# Side-chain replacements in a minibinder for a Peptoniphilus phage protein

The starting design is a 71-residue minibinder modelled against a putative phage protein of the HK97 gp10 family from Peptoniphilus.

Target sequence: MSIRIDMSKLEDFEKSLGEFKDTLGNVMEEAIKEIALRELRSVKKLTPVDTGTLRRSWYVGDIKRKGLEVEVTIYNNTNYGNYVEFGHRTRDHKKWVPGKFMLTISEKQIEKEIEKIVDRHLEEAFKGL

Starting binder: WLEYIRRDGPGRVRLRLPMPSPLIRRLARIQVRKGLRQRAEEADDDDDDDAEAFIRALYEALSAIAERIFQ

A model of the two together, with the target as the first chain:
């Protein structure tokens, strides 16, 4: 009667779990890419057509990874987006132009979808587990 | 309670996906249980106390490895 943990099998498990963690990190990166592109599409759709430069100036930044945590920024490269977002007076100061809230609305909309999108990517990557 | 998207300045939002610790721990525990079940099926279990001790020791070792990897 002898019970002995085979250390080589523990090393195989550790390697397999490390590969699993690497795959999980890649899945999270793919999930955040989809979320970011949907946010980009949404905010562009909500951006007024008559401000074509503003509409074309939305970007998705680089994805940053720290372990399994991922982050990315969606931003506008113009100096006047806040005036369109929140409202402003016309140049001649005669009228108030109401805000469009394109970023505010789009971020509230995408916030509702994030967990579903992440869950889909995880389910697809780890089928059969 | 998790904040996935936050305004980060004028015309700028930050998306952040922290890996939820409960999800990571659940996935790791699933892998540990699969490994333990396979090892228990391969083990000589003529003595139930020895088989249980072996499975418990293996579970603790695999769990420690999983914790180290997913920290």
């Amino acid at each position: 009667m002898s019970i002995r943990i085979d250390m080589s099998k523990l090393e195989d498990f550790e390697k397999s779990l490390g590969e699993f963690k690497d795959t999980l990190g890649n899945v999270m990166e793919e999930a955040i890419k989809e979320i970011a592109l949907r946010e980009l599409r949404s905010v562009k759709k909500l951006t007024p057509v008559d401000t074509g430069t503003l509409r074309r100036s939305w970007y998705v930044g680089d994805i940053k990874r720290k372990g399994l945590e991922v982050e990315v920024t969606i931003y506008n490269n113009t100096n006047y987006g806040n005036y369109v977002e929140f409202g402003h007076r016309t140049r001649d100061h005669k009228k108030w132009v109401p805000g469009k809230f394109m970023l505010t609305i789009s971020e509230k909309q995408i916030e509702k979808e994030i967990e579903k999108i992440v869950d889909r990517h995880l389910e697809e990557a780890f089928k059969g587990l | 309670w998790l904040e996935y998207i936050r305004r980060d300045g004028p015309g700028r939002v930050r998306l952040r996906l922290p890996m939820p610790s409960p999800l990571i721990r659940r996935l790791a525990r699933i892998q540990v249980r699969k490994g333990l079940r396979q090892r228990a099926e391969e083990a000589d279990d003529d003595d139930d106390d020895d088989a249980e001790a072996f499975i418990r020791a293996l579970y603790e070792a695999l769990s420690a490895i999983a914790e180290r990897i997913f920290q």

The binder's second strand pairs with a target strand through backbone hydrogen bonds to V70, V72 and I74. From that strand, binder V13, L15 and L17 reach into hydrophobic target surface, while binder R12, R14 and R16 lie over target E69, E71, T73 and Y75. The binder's first strand runs beside the target helix bearing E107 and I114, and its helices cover target F13, L17 and F20.

All structures and binding effects here are computed, not measured. Each variant is compared with the template, the best design so far, which is initially the starting design.

## E3F

Binder E3, in the first strand, has no steady contact with the target. For binding, E3F is predicted to be inconsequential. The phenylalanine finds no lasting partner either, which probably explains why the added hydrophobic surface earns nothing.

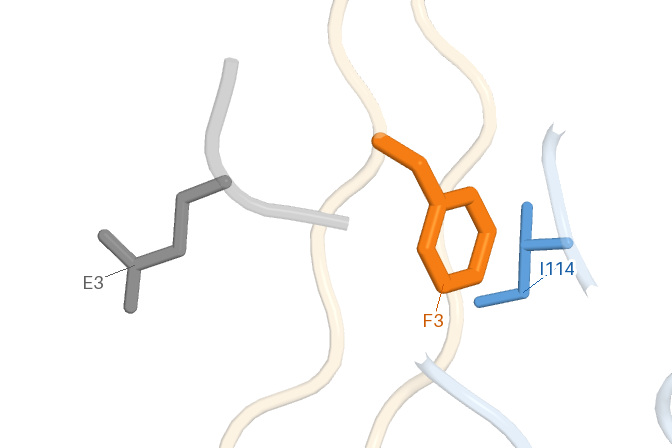
E3F near target I114, with the old binder laid onto the new pose, the old side chain gray, the new one orange and target residues blue. Each close-up shows one of several predicted models, with close polar atoms joined by dashes; some don't hold up in repeat predictions, and the text doesn't count them.

## I5L

Binder I5, also in the first strand, rests against target E107 and E111. The I5L variant keeps its predicted affinity. Leucine retains those contacts and reaches target I114, suggesting that this surface accepts either branching pattern.

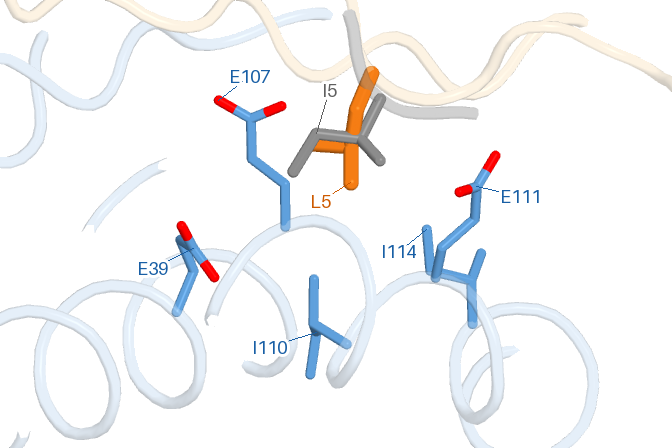
I5L with target E107, E111 and I114.

## V13L

Binder V13 touches target I74 and L103 and pairs with the I74 backbone. Modelling suggests that the binder retains its affinity upon V13L. Leucine preserves the backbone bond and the L103 contact but exchanges packing on I74 for target E39 and E107, apparently an even trade.

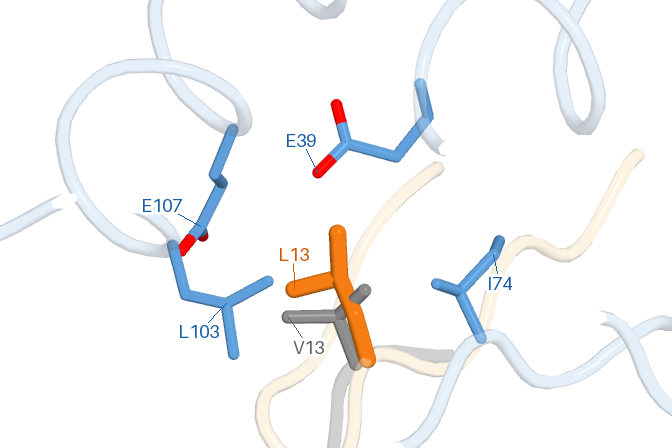
V13L among target E39, I74, L103 and E107.

## I5V+R39Y+R68M

Binder I5 lies on target E107 and E111. In the binder's helices, R39 sits near the like charge of target K9, and R68 forms a salt bridge with target E14. Together, the replacements likely leave complex formation unaffected.

Valine keeps the isoleucine's partners, tyrosine meets target K9 and hydrogen-bonds to the backbone of target R4, and methionine has no steady contact. Relief of repulsion may offset the lost salt bridge, though the effects cannot be separated.

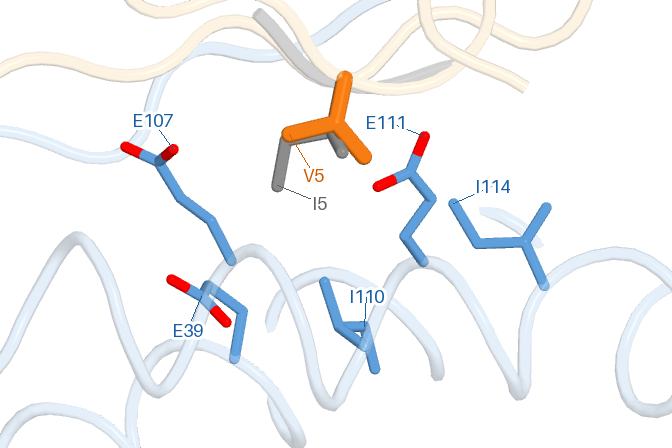
I5V with target E107, E111 and I114.

## R14F

Binder R14, in the second strand, leans on target E71. R14F is predicted to harm binding, and the variant has no reliable pose. A flexible, positive side chain probably suits the neighbouring glutamate better than a nonpolar ring does.

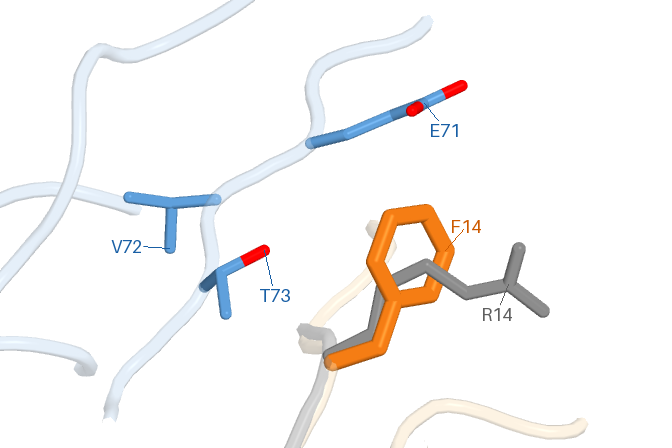
R14F beside target E71, V72 and T73.

## F70Y

Binder F70, at the end of the second helix, nestles among target L17, F20, K21 and L68. The F70Y variant loses predicted affinity, and its placement is uncertain. Tyrosine adds only a hydroxyl, which may be costly to strip of water in such greasy surroundings.

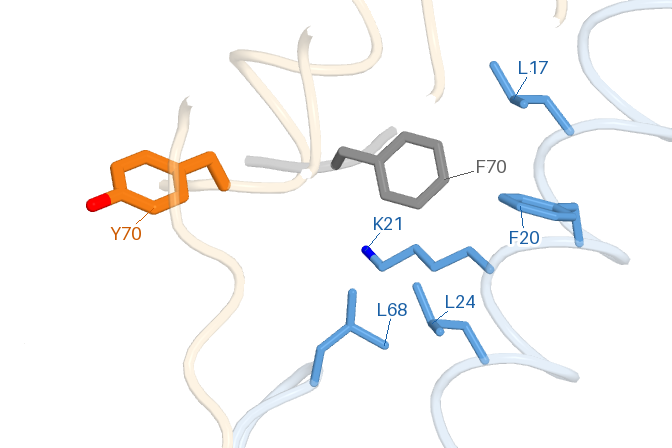
F70Y laid onto the earlier design's pose, with target L17, F20, K21 and L68.

## V13A+L23M+E42A

Binder V13 sits against target I74 and L103, while L23 and E42 in the binder's first helix merely graze target L122 and K9, respectively. Modelling suggests that the binder loses affinity upon these replacements. No dependable pose emerges. Alanine could leave a gap at position 13, but the other replacements may share responsibility.

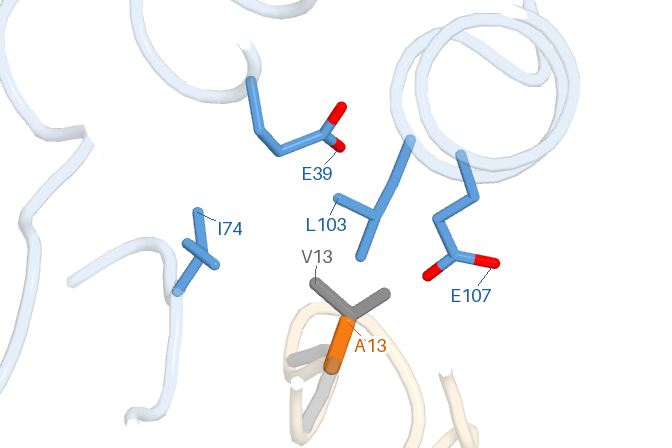
V13A among target E39, I74, L103 and E107.

## P10F+R16F+E42T

Binder P10, in the loop between the strands, brushes target N82. Binder R16 forms a salt bridge with target E69 and lies against E71, and binder E42 just reaches target K9. The combination likely disfavors complex formation. Its contacts are unresolved, so the loss of a loop-stiffening proline and the loss of the salt bridge both remain possible causes.

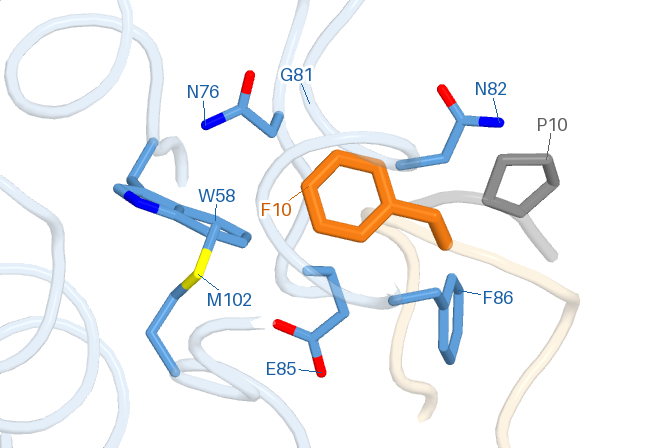
P10F near target W58, N76, N82 and F86.

## V32N

Binder V32, in the first helix, makes only glancing contact with target F13. For binding, V32N is predicted to be harmful. The variant cannot be placed confidently, and so faint an original contact hardly explains the loss. Asparagine's low helix propensity may contribute.

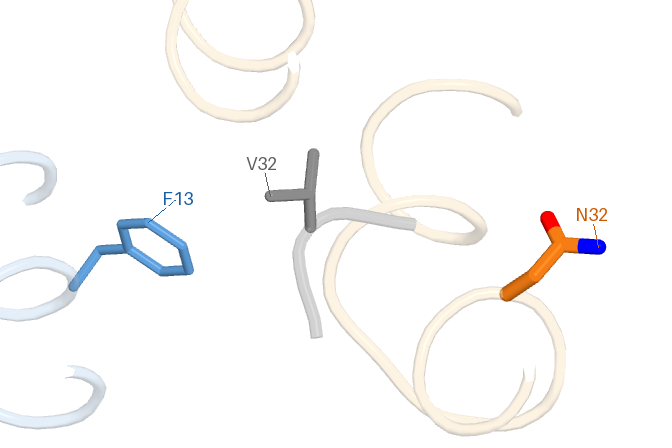
V32N laid onto the earlier design's pose, near target F13.

## R16L

Binder R16, the partner of target E69 and E71, is now replaced alone. The R16L variant loses predicted affinity and yields no trustworthy pose. Leucine can neither pair with a charge nor form a side-chain hydrogen bond, so it is probably a poor neighbour for these glutamates.

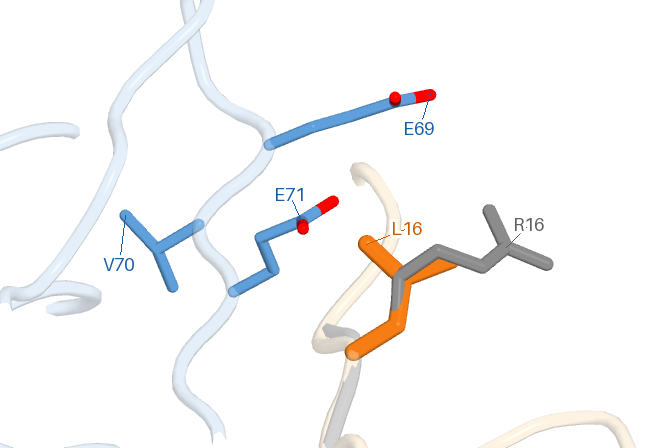
R16L beside target E69, V70 and E71.

## R14E+L15K+L62M

Binder R14 touches target E71, binder L15 is surrounded by target I32, I35, A36, V72 and I74, and L62 in the binder's second helix meets target F13. Modelling suggests that affinity falls with these replacements, and the pose is uncertain. Placing glutamate beside glutamate and burying a lysine are both plausible penalties, although no replacement is tested alone.

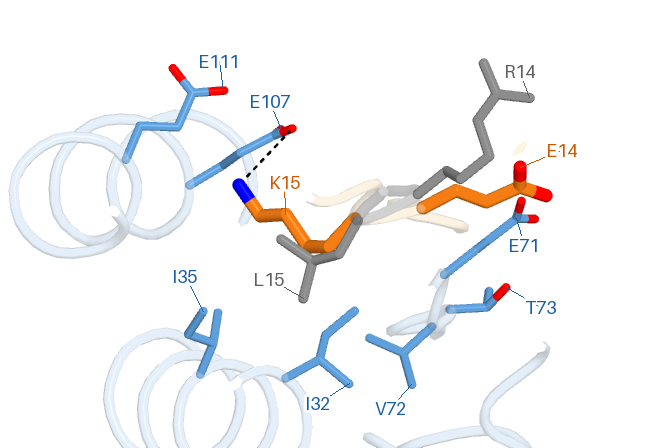
L15K and R14E with target I32, I35, E71 and V72.

## P18W

Binder P18 ends the second strand and scarcely touches target E69. P18W likely leaves complex formation unaffected, so the starting design remains the template. The new ring lies on E69, binder W1 reaches target L122, and binder E42 forms a salt bridge with target K9. Binder Y4, however, lets go of target I114 and E115, which may cancel those gains.

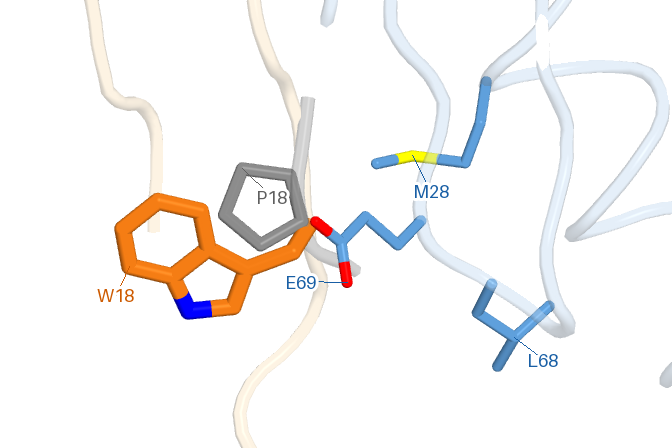
P18W near target M28, L68 and E69.

## V13I+R16T+P18S

All these positions lie in the binder's second strand: V13 against target I74 and L103, R16 against target E69 and E71, and P18 at the edge of E69. For binding, the combination is predicted to be highly beneficial, and it becomes the template.

Isoleucine keeps the valine's contacts and adds target E39, while threonine and serine both rest on E69. Binder W1 gains target L122, and binder E3 and I5 gain target I114, as binder Y4 leaves I114 and E115.

Isoleucine and threonine are beta-branched and favor strands, and removing proline frees a backbone NH, so a better-formed pairing strand is a reasonable inference. Threonine also stays polar, unlike the leucine and phenylalanine tried there. The credit belongs to the set, since no variant isolates any of these replacements.

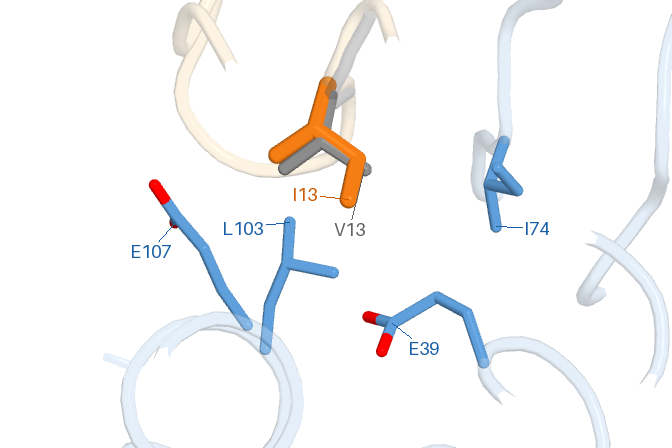
V13I among target E39, I74, L103 and E107.

## W1H

In the new template, the binder's terminal W1 lies against target M28, V118 and L122. The W1H variant gains predicted affinity and is carried forward as the template.

Histidine only skims target E115, but binder M19 now reaches target M28, binder L15 meets target A36, and binder I13 meets target E107. Removing the bulky indole may let the second strand and the following loop settle more closely.

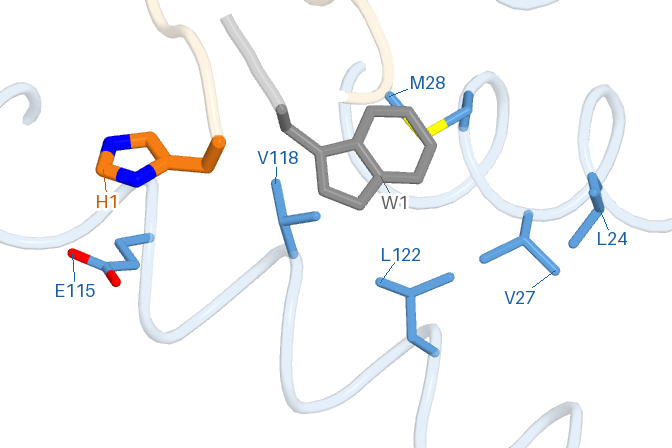
W1H with target M28, E115, V118 and L122.

## L27Y

Binder L27, in the first helix, presses on target F20 and L24. Modelling suggests a large loss of affinity upon L27Y.

Tyrosine hydrogen-bonds to target S16 and touches L17, F20 and L129, but leaves L24. Binder P20 and I24 pick up that target leucine, while the contacts of binder M19, I24 and Q31 with target M28, L68 and F20, respectively, disappear. The larger ring seems to disturb the surrounding packing more than its new hydrogen bond can repay.

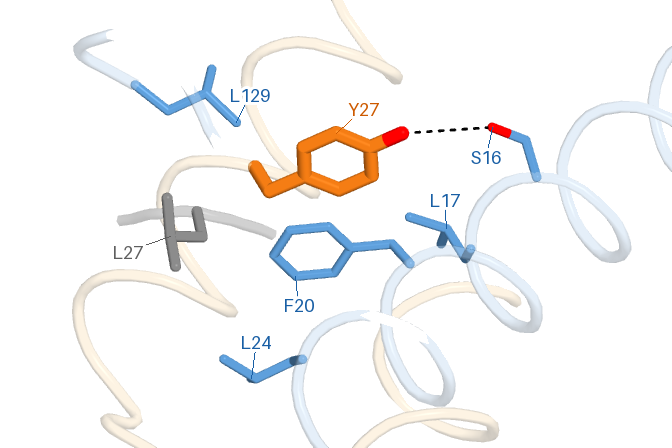
L27Y with target S16, L17, F20, L24 and L129.

## M19E

Binder M19, in the loop after the second strand, fits among target L24, M28 and L68 and pairs with the L68 backbone. M19E is expected to strongly disfavor complex formation. No reliable pose results, plausibly because a carboxylate is expensive to bury in this hydrophobic patch.

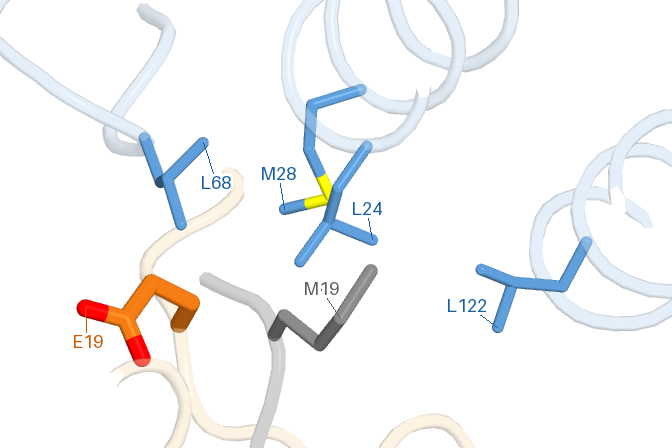
M19E among target L24, M28, L68 and L122.

## T16S

Binder T16 rests on target E69. For binding, T16S is predicted to be inconsequential, and the template keeps threonine. Serine only brushes target V70 and E71, suggesting that polarity matters more here than threonine's branching or packing.

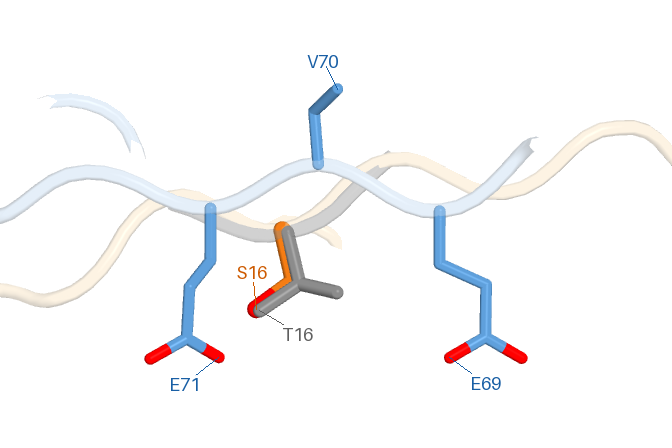
T16S beside target E69, V70 and E71.

## R14A

Binder R14 still lies along target E71. The R14A variant suffers a large drop in predicted affinity, and its position on the target is unresolved. Alanine adds no bulk, so the likely cause is the loss of arginine's reach or charge, consistent with the earlier phenylalanine and glutamate variants.

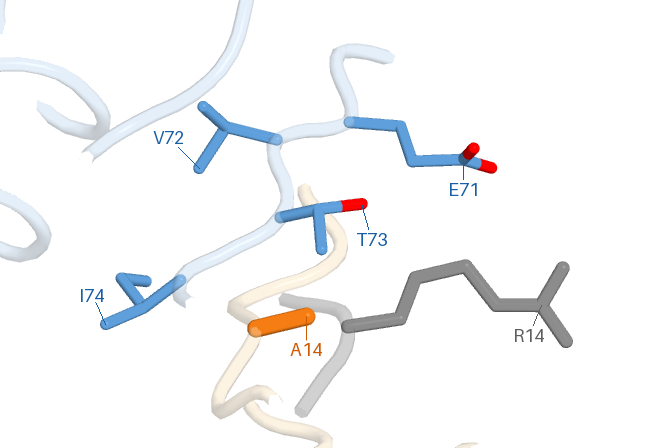
R14A laid onto the earlier design's pose, with target E71, V72, T73 and I74.

## I5N

In this template, binder I5 contacts target E107, E111 and I114. Modelling suggests that the binder loses affinity upon I5N. Asparagine holds no steady contact, binder R7 loses target L103 and its salt bridge to E107, and binder I13 loses target E39. Since leucine and valine are tolerated in earlier variants, an aliphatic side chain here probably steadies its neighbours.

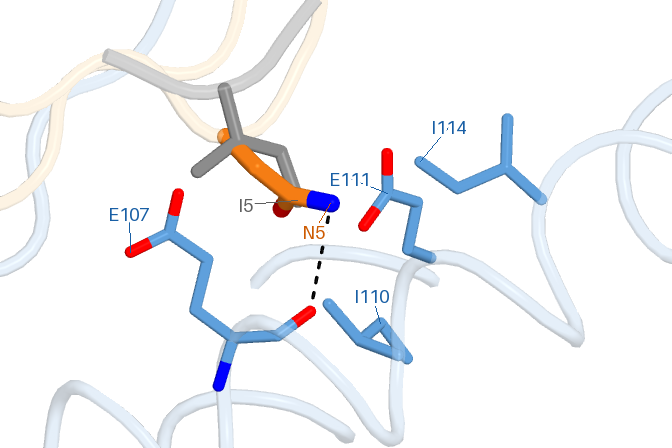
I5N with target E107, I110, E111 and I114.

## The resulting design: W1H+V13I+R16T+P18S

The best design overall carries W1H+V13I+R16T+P18S. It has a confidently modelled interface and is predicted to bind far better than the start.

Final binder: HLEYIRRDGPGRIRLTLSMPSPLIRRLARIQVRKGLRQRAEEADDDDDDDAEAFIRALYEALSAIAERIFQ

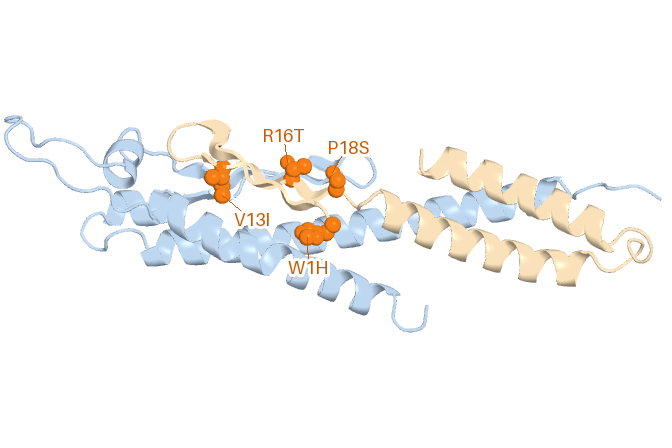
The whole final complex, with the target pale blue, the binder pale orange and side chains that differ from the start as orange spheres.

## What this target wants from a binder

The predictions favor a binder strand that pairs with the target's backbone and has chemically distinct faces. The inward face carries aliphatic side chains, with binder I13, L15 and L17 followed by M19 in the loop. The face over target E69 and E71 does best with arginine at binder position 14 and a polar residue at 16, where threonine or serine serves alongside I13 and S18.

Around that strand, the models favor an aliphatic residue at binder position 5, histidine over tryptophan at 1, and the retention of L27, V32 and F70 facing the target's hydrophobic helical surface.

They argue against charge at binder position 19 and probably 15, nonpolar replacements at 14 or 16, asparagine at 5 or 32, and tyrosine at 27 or 70. A new contact is no guarantee of better predicted binding, particularly when neighbouring residues give up theirs.